# Substitutions in a nanobody against a Campylobacterota outer membrane protein

The target was an outer membrane protein beta-barrel domain-containing protein from Campylobacterota.

Target sequence: MVKKLGMVLLCTALGSSVYARDISESQKFIGVEVSITEVQGNQPSDTSHDQSYGLRVGAQNEKWRTMFTLNYFDSGEHNVEKLFLSVDYFFLKSDMMDNYALQPYLGVNVGYMNFESTGGIDASGFLYGAQAGVVIDVTDEVGFDVGYRYSLSSADELDHTGDVVFGINYQY

Starting nanobody, numbered sequentially: QVQLVESGGALVQPGGSLRLSCAASGFTVRFRWMRWYRQAPGKEREWVAGMAGRGGVTSYEDSVKGRFTISRDDARNTVYLQMNSLKPEDTAVYYCNVDYGEEYWGQGTQVTVSS

The predicted pose of the binder on its target:
């Protein structure tokens, strides 16, 4: 509870420097992601890699992106549900390969994880971290997102997760 | 080198119409937020309209909604501002703007609405 509230306050403080002049210049989006997820437990040898899938919605302008992500992993033996709230900053602009726009970003995330296994183990925790990547706009409506999302965990059983993210966003 | 050149400003009567053009070079307008600003004598430059590079979403300052329309021609790399039902309050120098690493501005084009 307190850690969640603290992260919300931190995100609010960071957002207070964002100017509203460009708020009216936002686009909405909905998208899907596939992630290659590394989960690091509380000991160095407790490392696993698995795929996860997600839905994403949000809003963006030239400089900022705010996004909610629901990410789901199901290996048949384990279910992991993650919810992320993230804010990304687009720090460069480049017109490459004639008709493509490349928009590299850096951002921060907060989230919540729920883990269940067939062995009856149930754990949950708060996630917080950062991400970096590139959005590639190929049309007015379609953008690809390739990035890395790193999150620390509040759960005793989990130290951190790392996601190599491949996303497709529909922008309207 | 990024360059913006506005044109189409003129003297028109109240209620008239006018279309401004902003020819861009050194970047592709399709993938950038393009904006129109205006500055009346003795006043601060104010935002008028913007158009997203992604999806073509448009936005307008409240006093011009329903009267002004921003659009673009990707083949000509040009942005337009169609101004209808012009009022004397719309008299200003109109500027085109883009943020391409830093903000770039055109030289402006004068619009005068007077009987």
């Amino acid at each position: 509870m307190v850690k969640k509230l603290g992260m919300v306050l931190l995100c609010t403080a960071l957002g207070s420097s964002v100017y509203a002049r460009d708020i009216s210049e936002s686009q909405k989006f909905i998208g899907v992601e596939v992630s290659i997820t590394e989960v690091q437990g509380n000991q160095p040898s407790d490392t696993s890699h698995d795929q996860s899938y997600g839905l994403r919605v949000g809003a963006q302008n030239e400089k900022w992106r705010t996004m909610f992500t629901l990410n789901y992993f199901d290996s048949g033996e384990h279910n992991v549900e993650k919810l992320f709230l993230s804010v990304d900053y687009f720090f460069l602009k480049s017109d490459m390969m004639d008709n493509y726009a490349l928009q590299p970003y850096l951002g921060v995330n907060v989230g919540y994880m729920n883990f269940e296994s067939t062995g009856g183990i149930d754990a949950s925790g708060f996630l917080y971290g950062a991400q970096a990547g590139v959005v590639i706009d190929v049309t007015d409506e379609v953008g690809f997102d390739v990035g890395y999302r790193y999150s620390l965990s509040s759960a005793d059983e989990l130290d951190h997760t790392g996601d190599v993210v491949f996303g497709i966003n529909y922008q309207y | 080198q990024v360059q913006l050149v506005e044109s189409g400003g003129a003297l028109v009567q109240p209620g008239g119409s006018l279309r401004l053009s902003c020819a861009a070079s050194g970047f592709t307008v399709r993938f950038r937020w393009m904006r129109w600003y205006r500055q009346a004598p003795g006043k601060e430059r104010e935002w008028v309209a913007g158009m997203a590079g992604r999806g073509g979403v448009t936005s307008y300052e409240d006093s011009v909604k329903g009267r002004f329309t921003i659009s673009r021609d990707d083949a000509r790399n040009t942005v337009y501002l169609q101004m209808n039902s012009l009022k004397p309050e719309d008299t200003a120098v109109y500027y085109c703007n883009v943020d391409y690493g830093e903000e770039y501005w055109g030289q402006g084009t004068q619009v005068t609405v007077s009987s």

All structures and outcomes here were computed rather than measured, and real binding may differ.

## Design 1: F31Y, G55T, S59N

The starting nanobody, the first parent sequence, had no reliable pose from which to read contacts. F31Y added a hydroxyl in CDR1, while G55T and S59N enlarged two CDR2 residues. Predicted affinity was lower. The placement stayed uncertain, leaving the cause unknown.

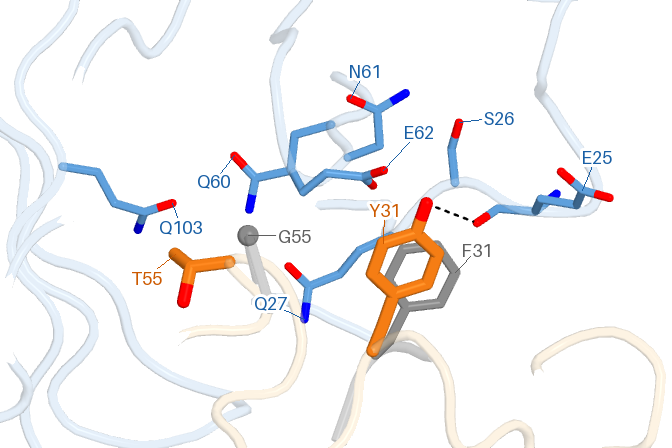
F31Y and G55T near target E25, Q27 and E62, with the old binder overlaid on the new pose, old side chains gray, new ones orange and target residues blue. The close-ups each come from a single predicted structure, whose polar contacts are dashed; the discussion ignores those that don't recur across predictions.

## Design 2: R30L, F31V, S59I, D99E

R30L, F31V and S59I put aliphatic side chains into the starting sequence, and D99E lengthened a CDR3 acid. The predicted effect was negative, again with no dependable pose to interpret.

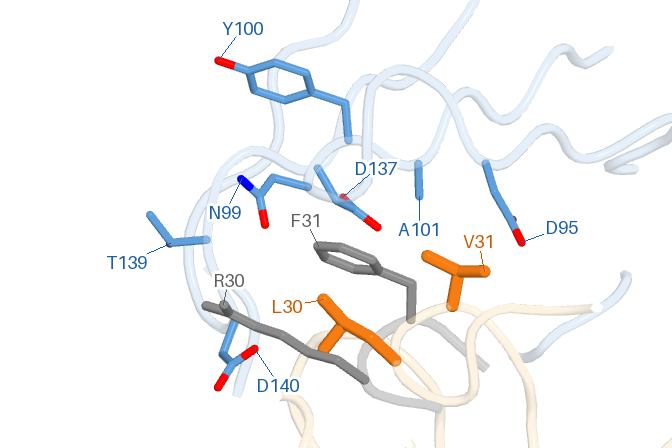
F31V and R30L near target D95, Y100 and D140.

## Design 3: R32F, R35Y

Two CDR1 arginines, neither with known contacts, became aromatic. Predicted affinity was higher, and this became the parent sequence.

A defined pose emerged. Binder F32 lay against target K93, S94 and D95, while binder Y35 packed against and hydrogen-bonded to target R21 and E62. Both rings sat beside basic target residues that may have repelled the arginines, although neither substitution was tested alone.

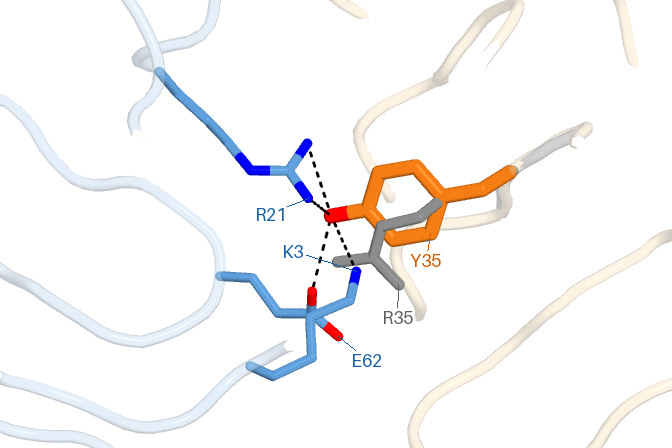
R35Y near target K3, R21 and E62, with the old binder overlaid on the new pose.

## Design 4: W33N, Y35W, G55S, S59K

In CDR1, W33 had rested on target N61 and E62, beside the site held by binder Y35. In CDR2, G55 had shared a backbone hydrogen bond with target D140, and S59 had touched target E25. Replacing all four lowered predicted affinity. The pose became unreliable, so the loss could not be traced to one contact.

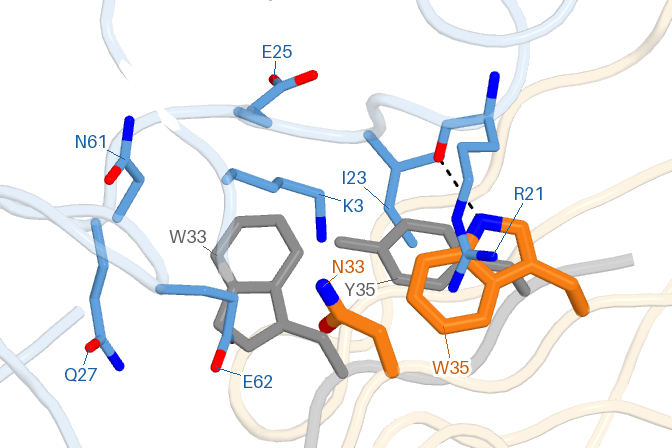
W33N and Y35W near target R21, N61 and E62.

## Design 5: F27Y, R54L, S59D, E103Y

R54L removed a CDR2 salt bridge to target D137. Binder F27 had grazed target D95, S59 had met target E25, and E103 had lacked a stable partner. The predicted effect was negative. No clear pose remained, but losing a positive charge and adding an acid near target E25 plausibly suited this acidic surface poorly.

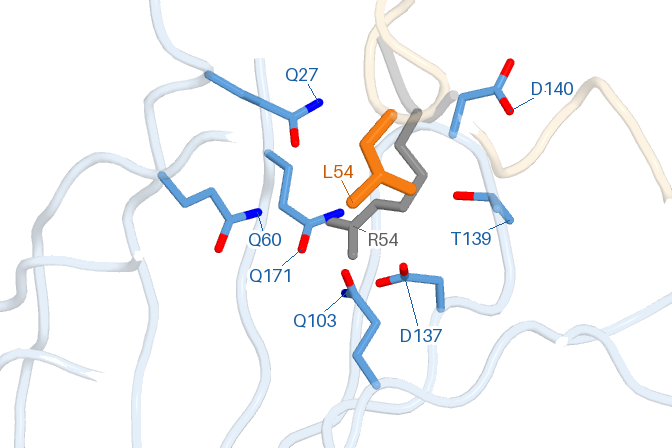
R54L near target Q27, D137 and D140.

## Design 6: F27L, F31H, R54Y, G56Y

Binder F31 had packed against target N99 to A101, D137 and V138, and binder R54 had paired with D137. Binder F27 and G56 had only brushed target D95 and Q27, respectively. Predicted affinity rose, and all four substitutions entered the parent sequence.

In a shifted pose, binder H31 hydrogen-bonded to target D95 and the backbone of target D98 and Y100. Binder Y54 covered target A101 and D137 to D140, while Y56 hydrogen-bonded to target Q27 and E141. Binder L27 stayed peripheral. Rings able to both pack and hydrogen-bond probably suited this polar patch.

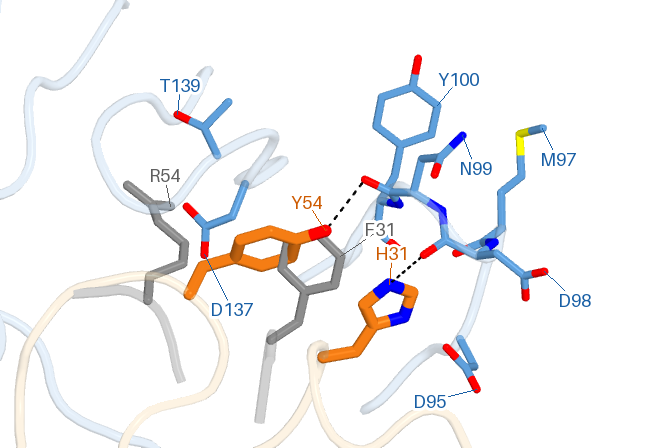
R54Y and F31H near target D95, N99 and D137.

## Design 7: L27F, G50L

L27F restored phenylalanine at a CDR1 position skimming target D95, and G50L enlarged a CDR2 residue with no lasting contact. Predicted affinity was lower. Neither position changed its contacts, so these did not explain the result.

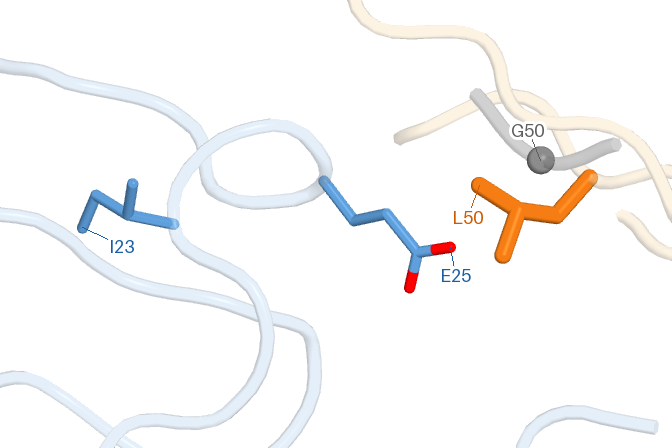
G50L near target I23 and E25.

## Design 8: T28H, Y54K, N97W

Binder T28 had hydrogen-bonded to target D95, Y54 had covered the target's D137 patch, and N97 in CDR3 had lightly touched target R21. The predicted effect was strongly negative. The pose became uncertain, perhaps through lost ring packing or crowding by the larger histidine and tryptophan.

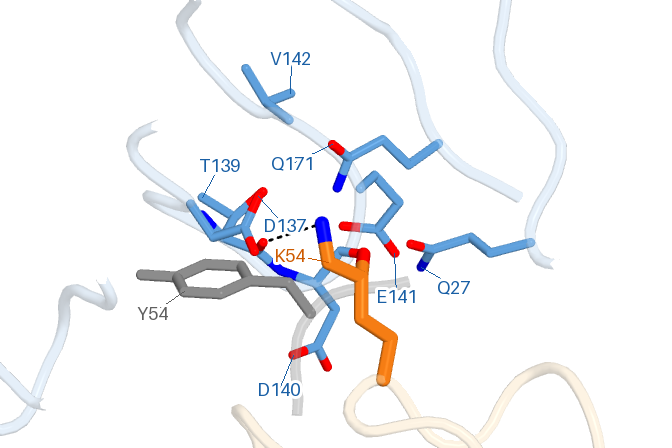
Y54K near target D137, T139 and D140.

## Design 9: S59D, V98A

Binder S59 had grazed target S24 and E25, while V98 in CDR3 had made no consistent contact. Predicted affinity was far lower, and no reliable pose survived. Aspartate may have repelled target E25, or alanine may have weakened the loop's internal support.

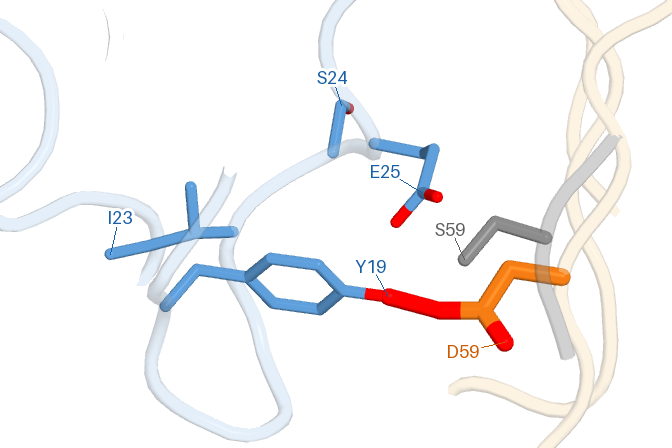
S59D near target S24 and E25.

## Design 10: F32Y, Y54S, Y56S, Y100I

Serines replaced both CDR2 tyrosines, which had packed around target D140. Binder F32 and Y100 had both leaned on target D95. Together the substitutions had a negative predicted effect.

The pose moved, with binder Y32 hydrogen-bonding to target D95 and I100 making a backbone bond with target K93. The serines kept little contact, and that lost packing probably outweighed the new bonds.

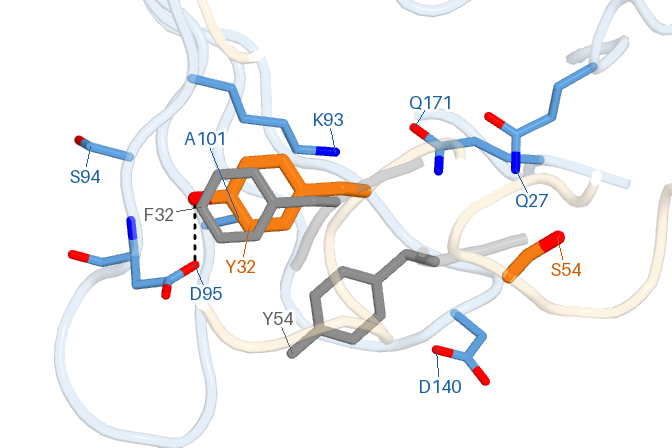
Y54S and F32Y near target K93, D95 and D140.

## Design 11: W33I, Y35L, V57I

Branched aliphatic residues replaced binder W33 and Y35, the rings beside target E62. V57I enlarged a residue lying along target E25 to Q27. Predicted affinity dropped sharply. With no trustworthy pose, poor fit near E62 could not be distinguished from crowding at binder position 57.

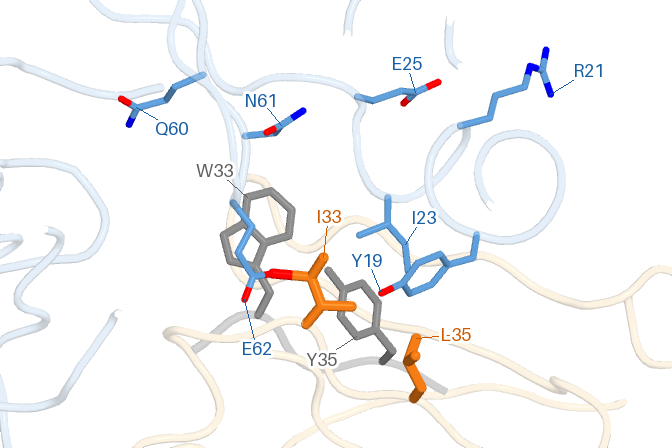
W33I and Y35L near target R21, N61 and E62.

## Design 12: W33H, Y35E, G101Q, E103Q

Here the same two rings gave way to polar residues. In CDR3, G101 had brushed target K93, and E103 had formed a salt bridge with target R21. Predicted affinity was about unchanged, and the parent sequence was kept.

Binder H33 still met target E62, but E35 and Q103 had no stable partners. In the shifted pose, binder Q101 packed against target L92 and bonded to the K93 backbone. Such gains may have offset the losses, suggesting that binder W33 and Y35 were not indispensable.

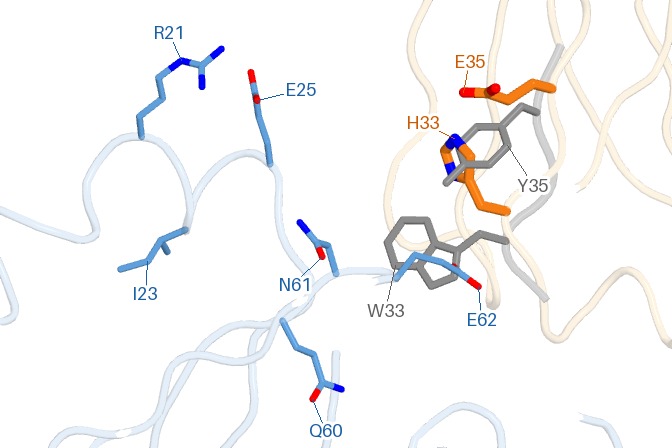
W33H and Y35E near target R21, N61 and E62.

## Design 13: Y35F, G53R, G55S, S59H

Y35F removed the hydroxyl that had bonded to target E62. Binder G53 had grazed target D140, G55 had bonded to it through the backbone, and S59 had skimmed target E25. The predicted effect was strongly negative.

Binder R53 gained a salt bridge to target D137 and hydrogen bonds nearby. However, the pose shifted, binder position 55 lost its bond, and Y54 left target V138 and T139. Attractive new contacts did not ensure a better design, and no single cause stood out.

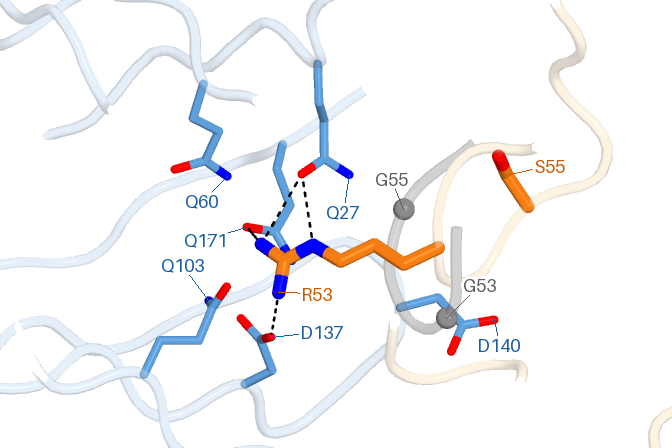
G53R and G55S near target Q27, D137 and D140.

## Design 14: G50L, G53S, V57A

Within CDR2, G50 had lacked a steady partner, G53 had just reached target D140, and V57 had lain along target E25 to Q27. Predicted affinity was far higher, making this the parent sequence.

The new residues touched little: L50 nothing consistently, S53 and A57 only the edges of target K93 and E25. As the pose shifted, binder H31 gained a backbone bond to target K93, W33 reached target E25, and Y54 bonded to target D137, although G55 lost its bond. The benefit was probably indirect, through reseating of the loops. G50L had also appeared in the unfavorable design 7, so its contribution remained unclear.

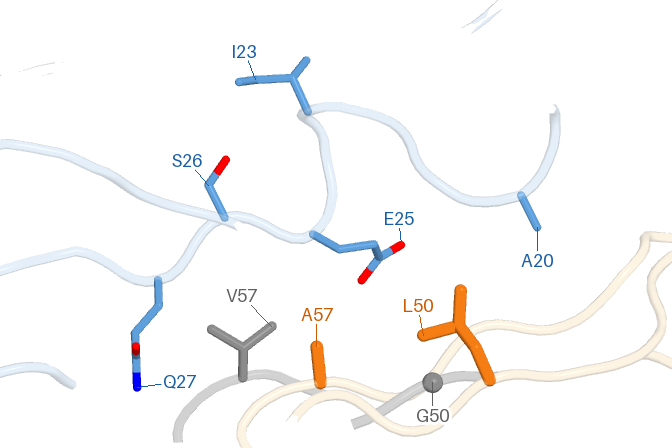
V57A and G50L near target E25, S26 and Q27.

## Design 15: L27F, H31N, Y35R, Y56G

Binder L27 had grazed target D95, and H31 had bonded to it. Binder Y35 had linked target R21 and E62, and Y56 had covered target S26 and Q27. Predicted affinity was much lower.

Binder R35 formed a salt bridge with target E62, but N31 packed less and G56 lost contact. In the altered pose, binder N97 and E103 both released target R21. Losing ring packing at several sites likely cost more than the charge pair returned.

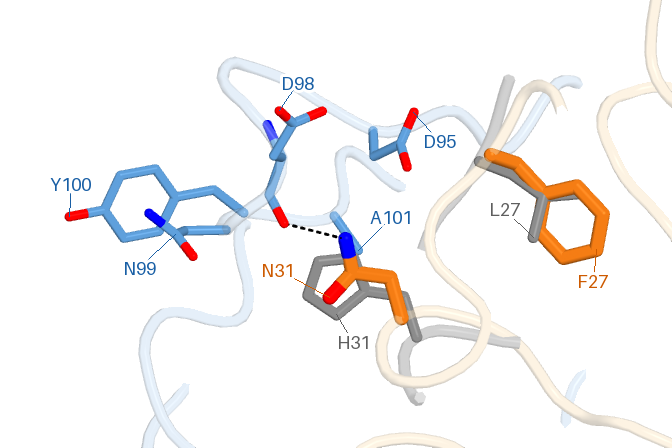
H31N and L27F near target D95, D98 and A101.

## Design 16: H31W, Y54N

Binder H31 and Y54 had hydrogen-bonded to target D95 and D137, respectively. Replacing them had a large negative predicted effect. Binder W31 spread over more surface, while N54 touched only target D140. Both bonds to the aspartates vanished, and extra bulk apparently could not compensate.

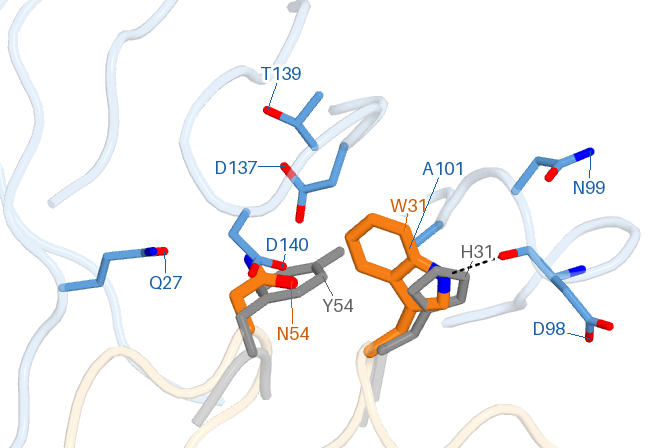
H31W and Y54N near target N99, D137 and D140.

## Design 17: Y35Q, Y56F, S59A

Each substitution removed a hydroxyl. Binder Y35 had bonded to target R21 and E62, while Y56 and S59 had bonded to target E25. Predicted affinity fell.

Binder F56 and A59 kept their packing without the bonds, Q35 scarcely reached target E62, and CDR3 lost its links to target R21. The thinner polar network probably contributed.

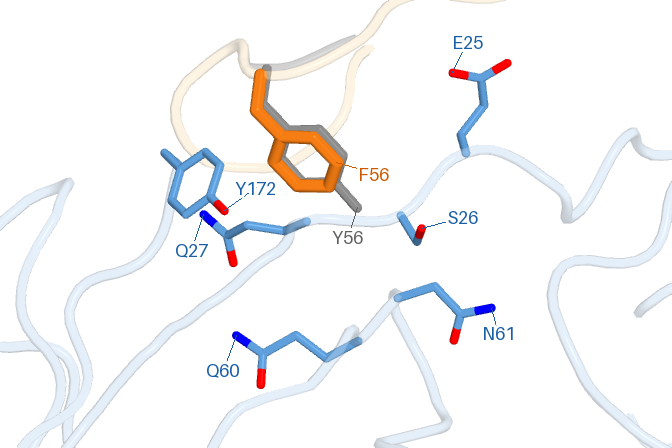
Y56F near target E25, S26 and Q27.

## The resulting nanobody

Design 14 was the best overall, with far higher predicted affinity than the start and a confidently modelled interface. It carried F27L, F31H, R32F, R35Y, G50L, G53S, R54Y, G56Y and V57A.

Final sequence: QVQLVESGGALVQPGGSLRLSCAASGLTVRHFWMYWYRQAPGKEREWVALMASYGYATSYEDSVKGRFTISRDDARNTVYLQMNSLKPEDTAVYYCNVDYGEEYWGQGTQVTVSS

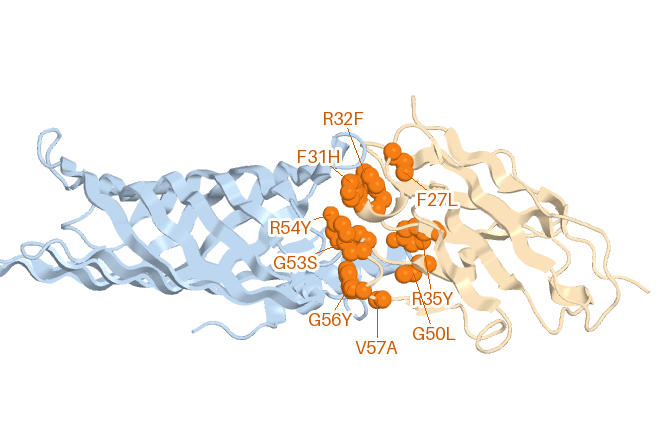
The final complex, with the target pale blue, the binder pale orange and side chains differing from the start as orange spheres.

## What this target wants from a binder

The predictions favored rings, mostly ones that also hydrogen-bond. In CDR1, these were H31 at target D95, F32 along target K93 to D95, and W33 and Y35 around target E62, though that pair was replaceable in one combination. In CDR2, they were Y54 at target D137 and Y56 along target E25 to Q27, accompanied by L50 and small residues at 53, 55 and 57.

Retained binder residues completed the modelled interface. T28 and Y100 bonded to target D95, S59 to target E25, and N97 to target R21. Binder R30, D99 and E103 formed salt bridges with target D140, K63 and R21, respectively.

The predictions disfavored designs that replaced binder H31, Y54 or Y56, put an acid at 59, returned arginine to 35, or placed bulky residues at 53 or 57. Since substitutions always came in groups, these preferences are firmer for combinations than for single residues.